Client: My target is a DUF2282 domain-containing protein from Gammaproteobacteria, or possibly one domain of it.

Its sequence is: MNLIKTAAAATLLIVSAGSFAAKPTSIVFKGNSETADGTPFAEYTVKCSNGKQMPLTAWDKRRKWCVGEASAENCEKKQIKAAKEACDAA

My starting minibinder, 93 residues long, is: QSYAEIARMTQEQAGEYLEDNEEIFENYLAENPEMAAQFLPDDGMTLEQLRRLIRVQRRAIRRMKRNPGVDEDDIEQAEDILEFLIERLAELQ

Backbone model:
Amino acid sequence: MNLIKTAAAATLLIVSAGSFAAKPTSIVFKGNSETADGTPFAEYTVKCSNGKQMPLTAWDKRRKWCVGEASAENCEKKQIKAAKEACDAA
Amino acid sequence: QSYAEIARMTQEQAGEYLEDNEEIFENYLAENPEMAAQFLPDDGMTLEQLRRLIRVQRRAIRRMKRNPGVDEDDIEQAEDILEFLIERLAELQ
Repeated sequence: MNLIKTAAAATLLIVSAGSFAAKPTSIVFKGNSETADGTPFAEYTVKCSNGKQMPLTAWDKRRKWCVGEASAENCEKKQIKAAKEACDAA
Repeated sequence: QSYAEIARMTQEQAGEYLEDNEEIFENYLAENPEMAAQFLPDDGMTLEQLRRLIRVQRRAIRRMKRNPGVDEDDIEQAEDILEFLIERLAELQ
């Protein structure tokens, strides 16, 4: 986005947001938990470059990462990949 | 023991802990490779704390690679996390 040179206060907030996929900027650990049947998991929040926050859960001693609350969809072996997918869906 | 405390820390608590306890934190990560994912930076870490975390992660990964009992998938995840931390540091500059 090019800057405008008008003497009027042309916005320097030429925001290029929205044309690129959001990417993770922070992955915040929220705590350890367990399901009703005693299966342990960890809860995280992914903060994305578009300002959105997406849930991420970790299972199997942090070797399985799912977007959301242990949905069968969008699970990955690697945290950063799952975080990228969470932000793509944001 | 200190490991039980580290296992319960938030990222902000871990950042403060790193200021005086890098060796203990490095030992924890090297001995519990899957826990590397617990301490990714959030908005609460200072640049100095982030630099210390990166240093500790590098040292822990080096130890993991020398330990044949460590799962290669855990090492790969730790390396991905290190790359993320380095990129984040560069962005905050």

What is the site like?

Consultant: It centers on the target strand from Thr25 to Phe29, along with Tyr44, Trp65 and the helical residues Gln79 and Ile80. Several lysines and arginines add positive charge. Every structure and every verdict on binding here is predicted from a model, and none is measured.

Client: With the starting design as the current lead, what does leucine in place of the binder's Glu76 do?

Consultant: The calculation rates it about the same, so it is not kept. Glu76, in helix 6, forms a salt bridge with target Lys78, while leucine finds no lasting partner. Binder Asp80 now rests against that lysine, which may offset the loss.

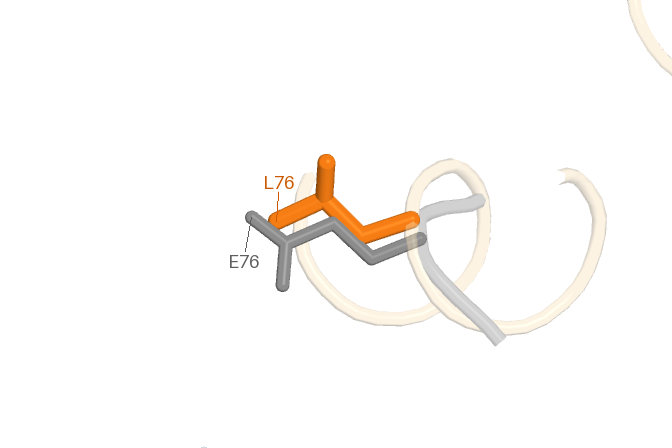
Leucine (orange) in place of Glu76 (gray), with the old binder laid onto the new pose; target residues, otherwise blue, are too distant to be drawn. These views use one predicted model apiece and draw its polar contacts as dashes; the description keeps to bonds found in a majority of the models.

Client: And leucine in place of Phe84, in the same helix?

Consultant: That is disfavored by the calculation. The phenylalanine ring lies against target Pro24, Thr25 and Ile80, and with leucine the binder cannot be placed reliably. The smaller side chain probably covers too little of this largely nonpolar patch. Phe84 stays.

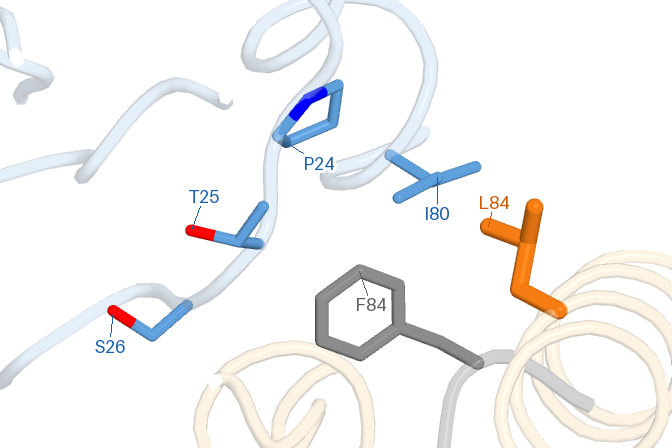
Leucine in place of Phe84, with target Pro24, Thr25, Ser26 and Ile80.

Client: What about threonine in place of Asp42, in a binder loop?

Consultant: It comes out level with the current lead, which is retained. Aspartate leans on target Val28, whereas threonine only grazes target Thr25 and Ser26. The original contact seems to contribute little.

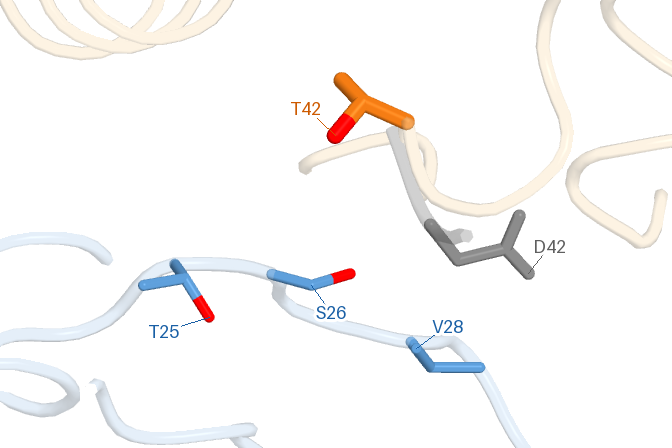
Threonine in place of Asp42, with target Thr25, Ser26 and Val28.

Client: How does serine in place of Gln38, in binder helix 4, fare?

Consultant: The calculation has no real preference, so glutamine remains. Its faint contacts with target Phe29, Tyr44 and Arg62 give way to serine's hydrogen bonds with the latter two. However, binder Glu91 loses its salt bridge to target Lys23, perhaps cancelling any gain.

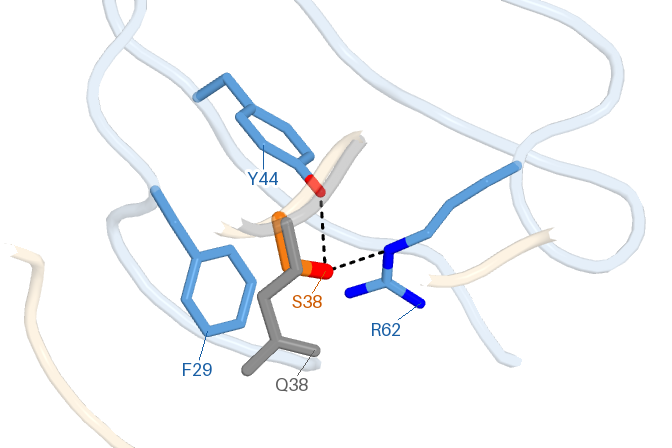
Serine in place of Gln38, with target Phe29, Tyr44 and Arg62.

Client: Suppose binder helix 2 has alanine in place of Gln11 and glutamate in place of Gln13?

Consultant: The pair is neither favored nor disfavored, and is set aside. Gln11 hydrogen-bonds to the backbone of target Ile27 and Phe29 and touches Val28, all of which alanine gives up. Position 13 has no stable contact either way. The contacts don't explain why the loss is tolerated.

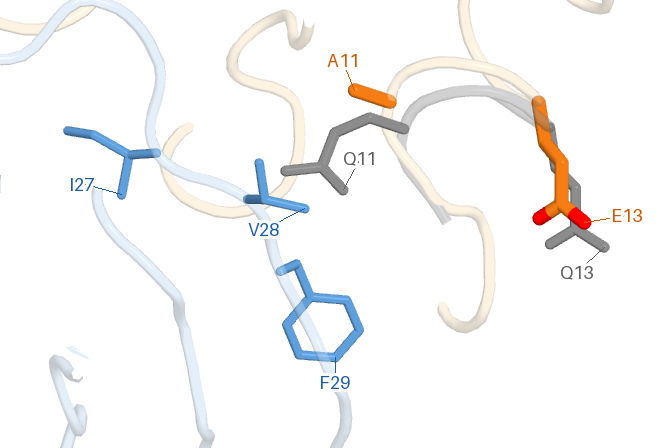
Alanine in place of Gln11 and glutamate in place of Gln13, with target Ile27, Val28 and Phe29.

Client: What happens with tyrosine in place of the binder's Asp80?

Consultant: The calculation disfavors it, and it is dropped. Asp80, in helix 6, pairs with the positive charge of target Lys78, and the variant has no dependable docked arrangement. Either the missing charge or the bulky ring could be responsible.

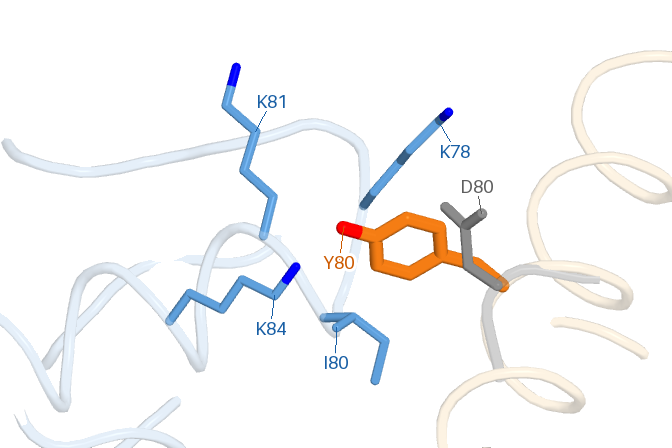
Tyrosine in place of Asp80, laid onto the earlier design's pose, with target Lys78, Ile80, Lys81 and Lys84.

Client: And threonine in place of Pro41, in the binder's loop?

Consultant: This variant is favored by the calculation and becomes the current lead. Proline makes a hydrogen bond to target Ser26 through its backbone. Threonine nestles against target Ser26 and Ile27, and binder Asp43 gains contact with target Val28. Removing proline's rigid ring may let the loop follow the strand more closely.

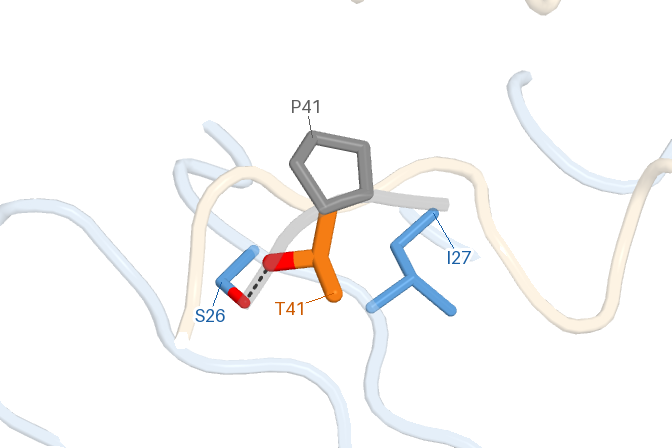
Threonine in place of Pro41, with target Ser26 and Ile27.

Client: What if the binder takes leucine in place of Ala37 and glutamine in place of Glu76?

Consultant: The combination is strongly disfavored, and neither replacement is kept. In the current lead, Ala37 of helix 4 sits against target Trp65, and Glu76 pairs with target Lys78. The variant's placement is too uncertain to read contacts from, and this result alone cannot divide the blame.

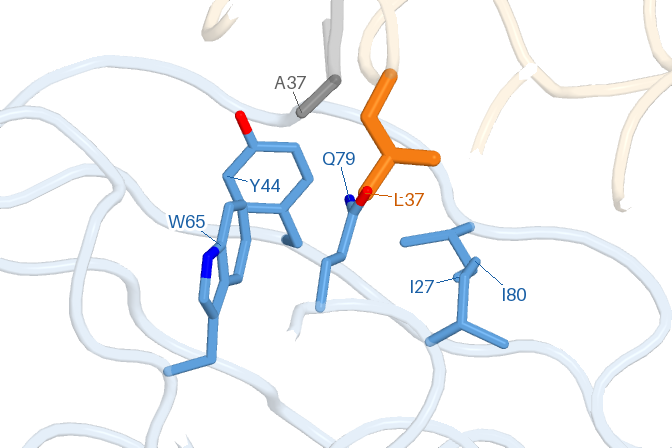
Leucine in place of Ala37, laid onto the earlier design's pose, with target Ile27, Tyr44, Trp65, Gln79 and Ile80.

Client: How about glutamine in place of Met35, in binder helix 4?

Consultant: The calculation disfavors it by a wide margin, so methionine stays. Met35 lies along target Arg62, which glutamine scarcely reaches. Arginine has a hydrocarbon stem beneath its charged tip, and a flexible nonpolar partner plausibly suits it better than an amide.

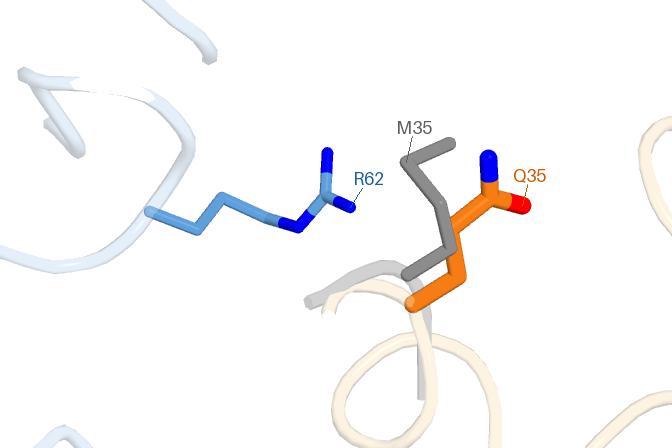
Glutamine in place of Met35, with target Arg62.

Client: What comes of asparagine in place of Gln38 together with serine in place of Asp71?

Consultant: The calculation favors this variant, and both replacements enter the current lead. Binder Asn38 keeps glutamine's contact with target Phe29 and adds a hydrogen bond to target Tyr44. Position 71, in a binder loop, gives up a marginal contact with target Arg63. Elsewhere, binder Leu40 gains a backbone-to-backbone hydrogen bond with target Ile27 and binder Glu34 meets target Arg62, while binder Asp43 leaves target Val28. The shorter amide may fit more snugly, but neither replacement can be credited alone.

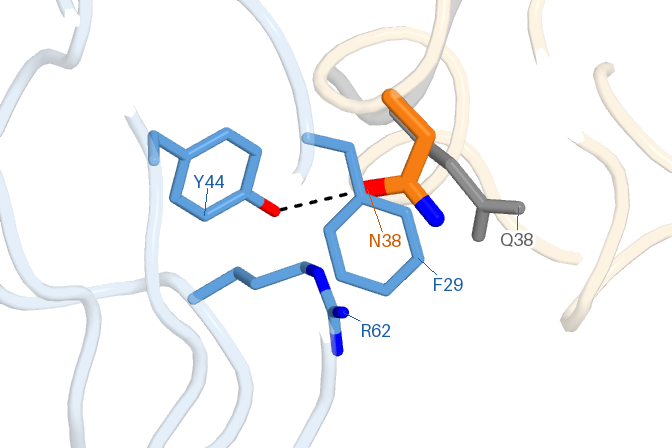
Asparagine in place of Gln38, with target Phe29, Tyr44 and Arg62.

Client: And glutamate in place of that Asn38?

Consultant: It is heavily disfavored, so asparagine is retained. Glutamate still hydrogen-bonds to target Tyr44, but rests on that ring instead of Phe29. The binder loses Ala37's contact with target Trp65, Leu40's backbone bond and Asp73's salt bridge to target Lys77, although its Gln11 and Ile81 gain contacts. A longer, charged side chain seems to unsettle its neighbors, and bonding to Tyr44 is evidently not enough.

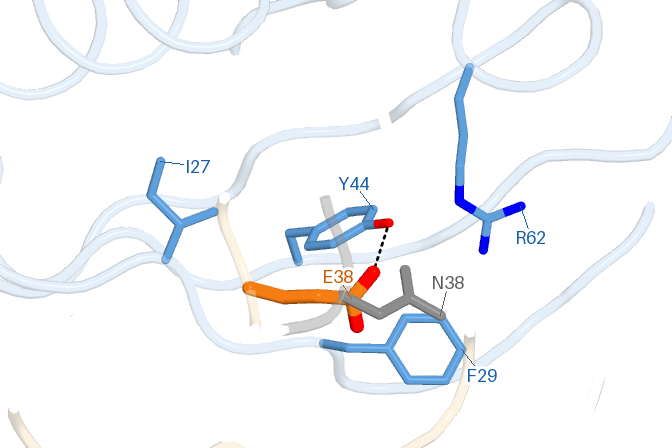
Glutamate in place of Asn38, with target Ile27, Phe29, Tyr44 and Arg62.

Client: What does leucine in place of the binder's Ala37 do by itself?

Consultant: The calculation strongly disfavors it, and alanine stays. Alanine tucks against target Trp65 while its backbone hydrogen-bonds to target Gln79. Leucine loses both interactions and lies against target Gln79 and Ile80 instead. That close approach probably leaves room only for a small side chain.

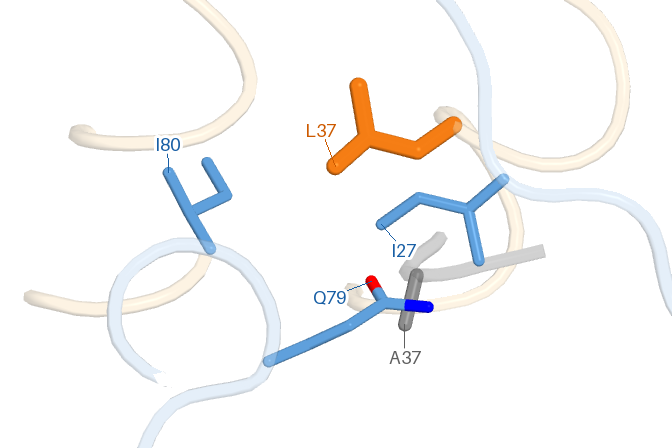
Leucine in place of Ala37, with the old binder laid onto the new pose and target Ile27, Gln79 and Ile80 drawn.

Client: How does glutamine in place of Ile81, in binder helix 6, compare?

Consultant: It is strongly favored by the calculation and becomes the current lead. Isoleucine only brushes target Gln79, whereas glutamine hydrogen-bonds to it and sits against target Ile80. Binder Phe84 also reaches target Ile27. Glutamine's longer, unbranched chain and polar tip appear to suit a spot where polar and nonpolar residues adjoin.

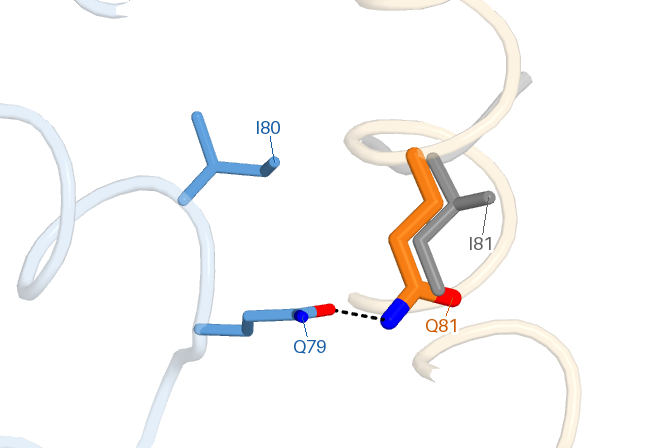
Glutamine in place of Ile81, with target Gln79 and Ile80.

Client: What about valine in place of Ala14 with lysine in place of Asn38?

Consultant: Together they are sharply disfavored, and both are discarded. Binder position 14, in helix 2, has no persistent target contact before or after. Lysine keeps the contact with target Phe29 but lacks the hydrogen bonds that Asn38 makes to target Tyr44 and Arg62 in the current lead. Binder Leu40 also loses its hold on target Ile27, and gains elsewhere do not compensate. A positive charge near Arg62 is a plausible cause, though valine cannot be excluded.

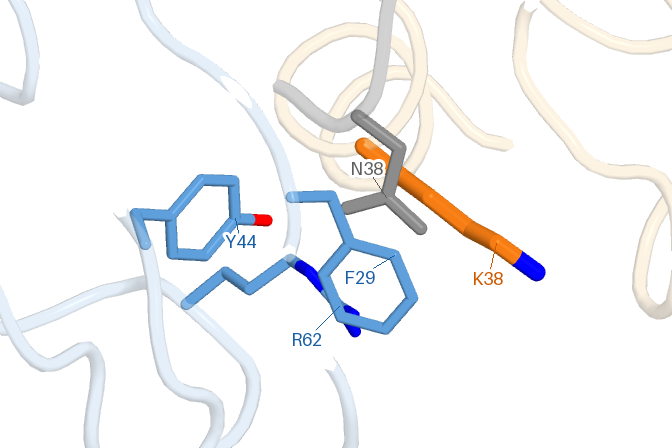
Lysine in place of Asn38, with target Phe29, Tyr44 and Arg62.

Client: And tyrosine in place of Leu40, in the binder's loop?

Consultant: This replacement is greatly disfavored by the calculation, so leucine remains. Leu40 both presses against target Ile27 and bonds to its backbone, while tyrosine merely skims target Ile27 and Gln79. Binder Thr41 also loses contact with target Val28, though binder Gln77 and Arg88 gain hydrogen bonds. The ring may be too large for the loop to lie along the strand.

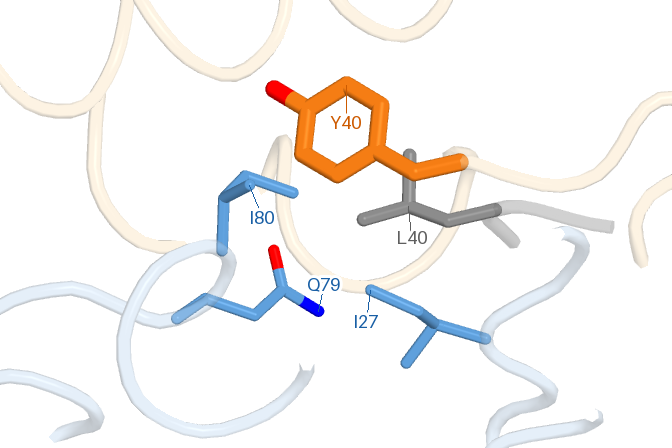
Tyrosine in place of Leu40, with target Ile27, Gln79 and Ile80.

Client: What about serine in place of Asp42, in the same loop?

Consultant: The calculation is essentially indifferent, and the current lead stands. Aspartate now has only a glancing contact with target Thr25, and serine has no consistent one, so little seems to be at stake.

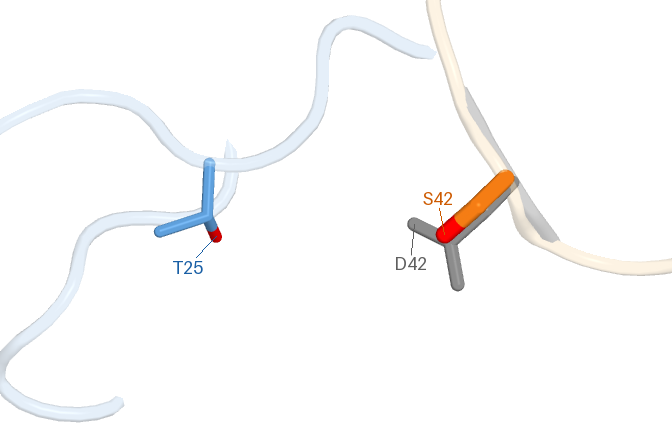
Serine in place of Asp42, with target Thr25.

Client: Which design is best overall?

Consultant: The one with asparagine in place of Gln38, threonine in place of Pro41, serine in place of Asp71 and glutamine in place of Ile81. The calculation strongly favors it over the start and predicts its interface with confidence.

Its sequence is: QSYAEIARMTQEQAGEYLEDNEEIFENYLAENPEMAANFLTDDGMTLEQLRRLIRVQRRAIRRMKRNPGVSEDDIEQAEDQLEFLIERLAELQ

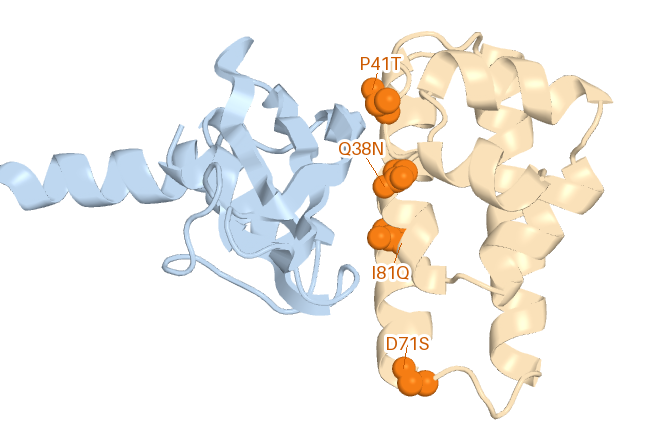
The whole final complex, with the target pale blue, the binder pale orange and the side chains that differ from the start as orange spheres.

Client: So what does this target want from a binder?

Consultant: The predictions favor a close fit from three parts of the binder. In helix 4, they favor nonpolar Met35 against target Arg62, small Ala37 against target Trp65, and short, neutral Asn38 among target Phe29, Tyr44 and Arg62, although asparagine's gain is seen only alongside binder Ser71.

In the following loop, they favor Leu40, whose backbone pairs with target Ile27, and Thr41, which in the final design hydrogen-bonds to target Ser26 and touches Val28. In helix 6, they favor the amide of Gln81 at target Gln79, and the broad ring of Phe84 across target Pro24 to Ile27 and Ile80.

The binder's acidic Asp43, Glu76 and Glu91 meet target Lys47, Lys78 and Lys23, respectively, though Glu76 can give way to leucine in the starting design with little predicted effect. Binder positions 11, 13 and 42 also tolerate the replacements tried.

The predictions argue against leucine at 37 or 84, tyrosine at 40 or 80, glutamine at 35, and glutamate or probably lysine at 38. They do not reward every new hydrogen bond, so judge each one by whether the surrounding contacts survive.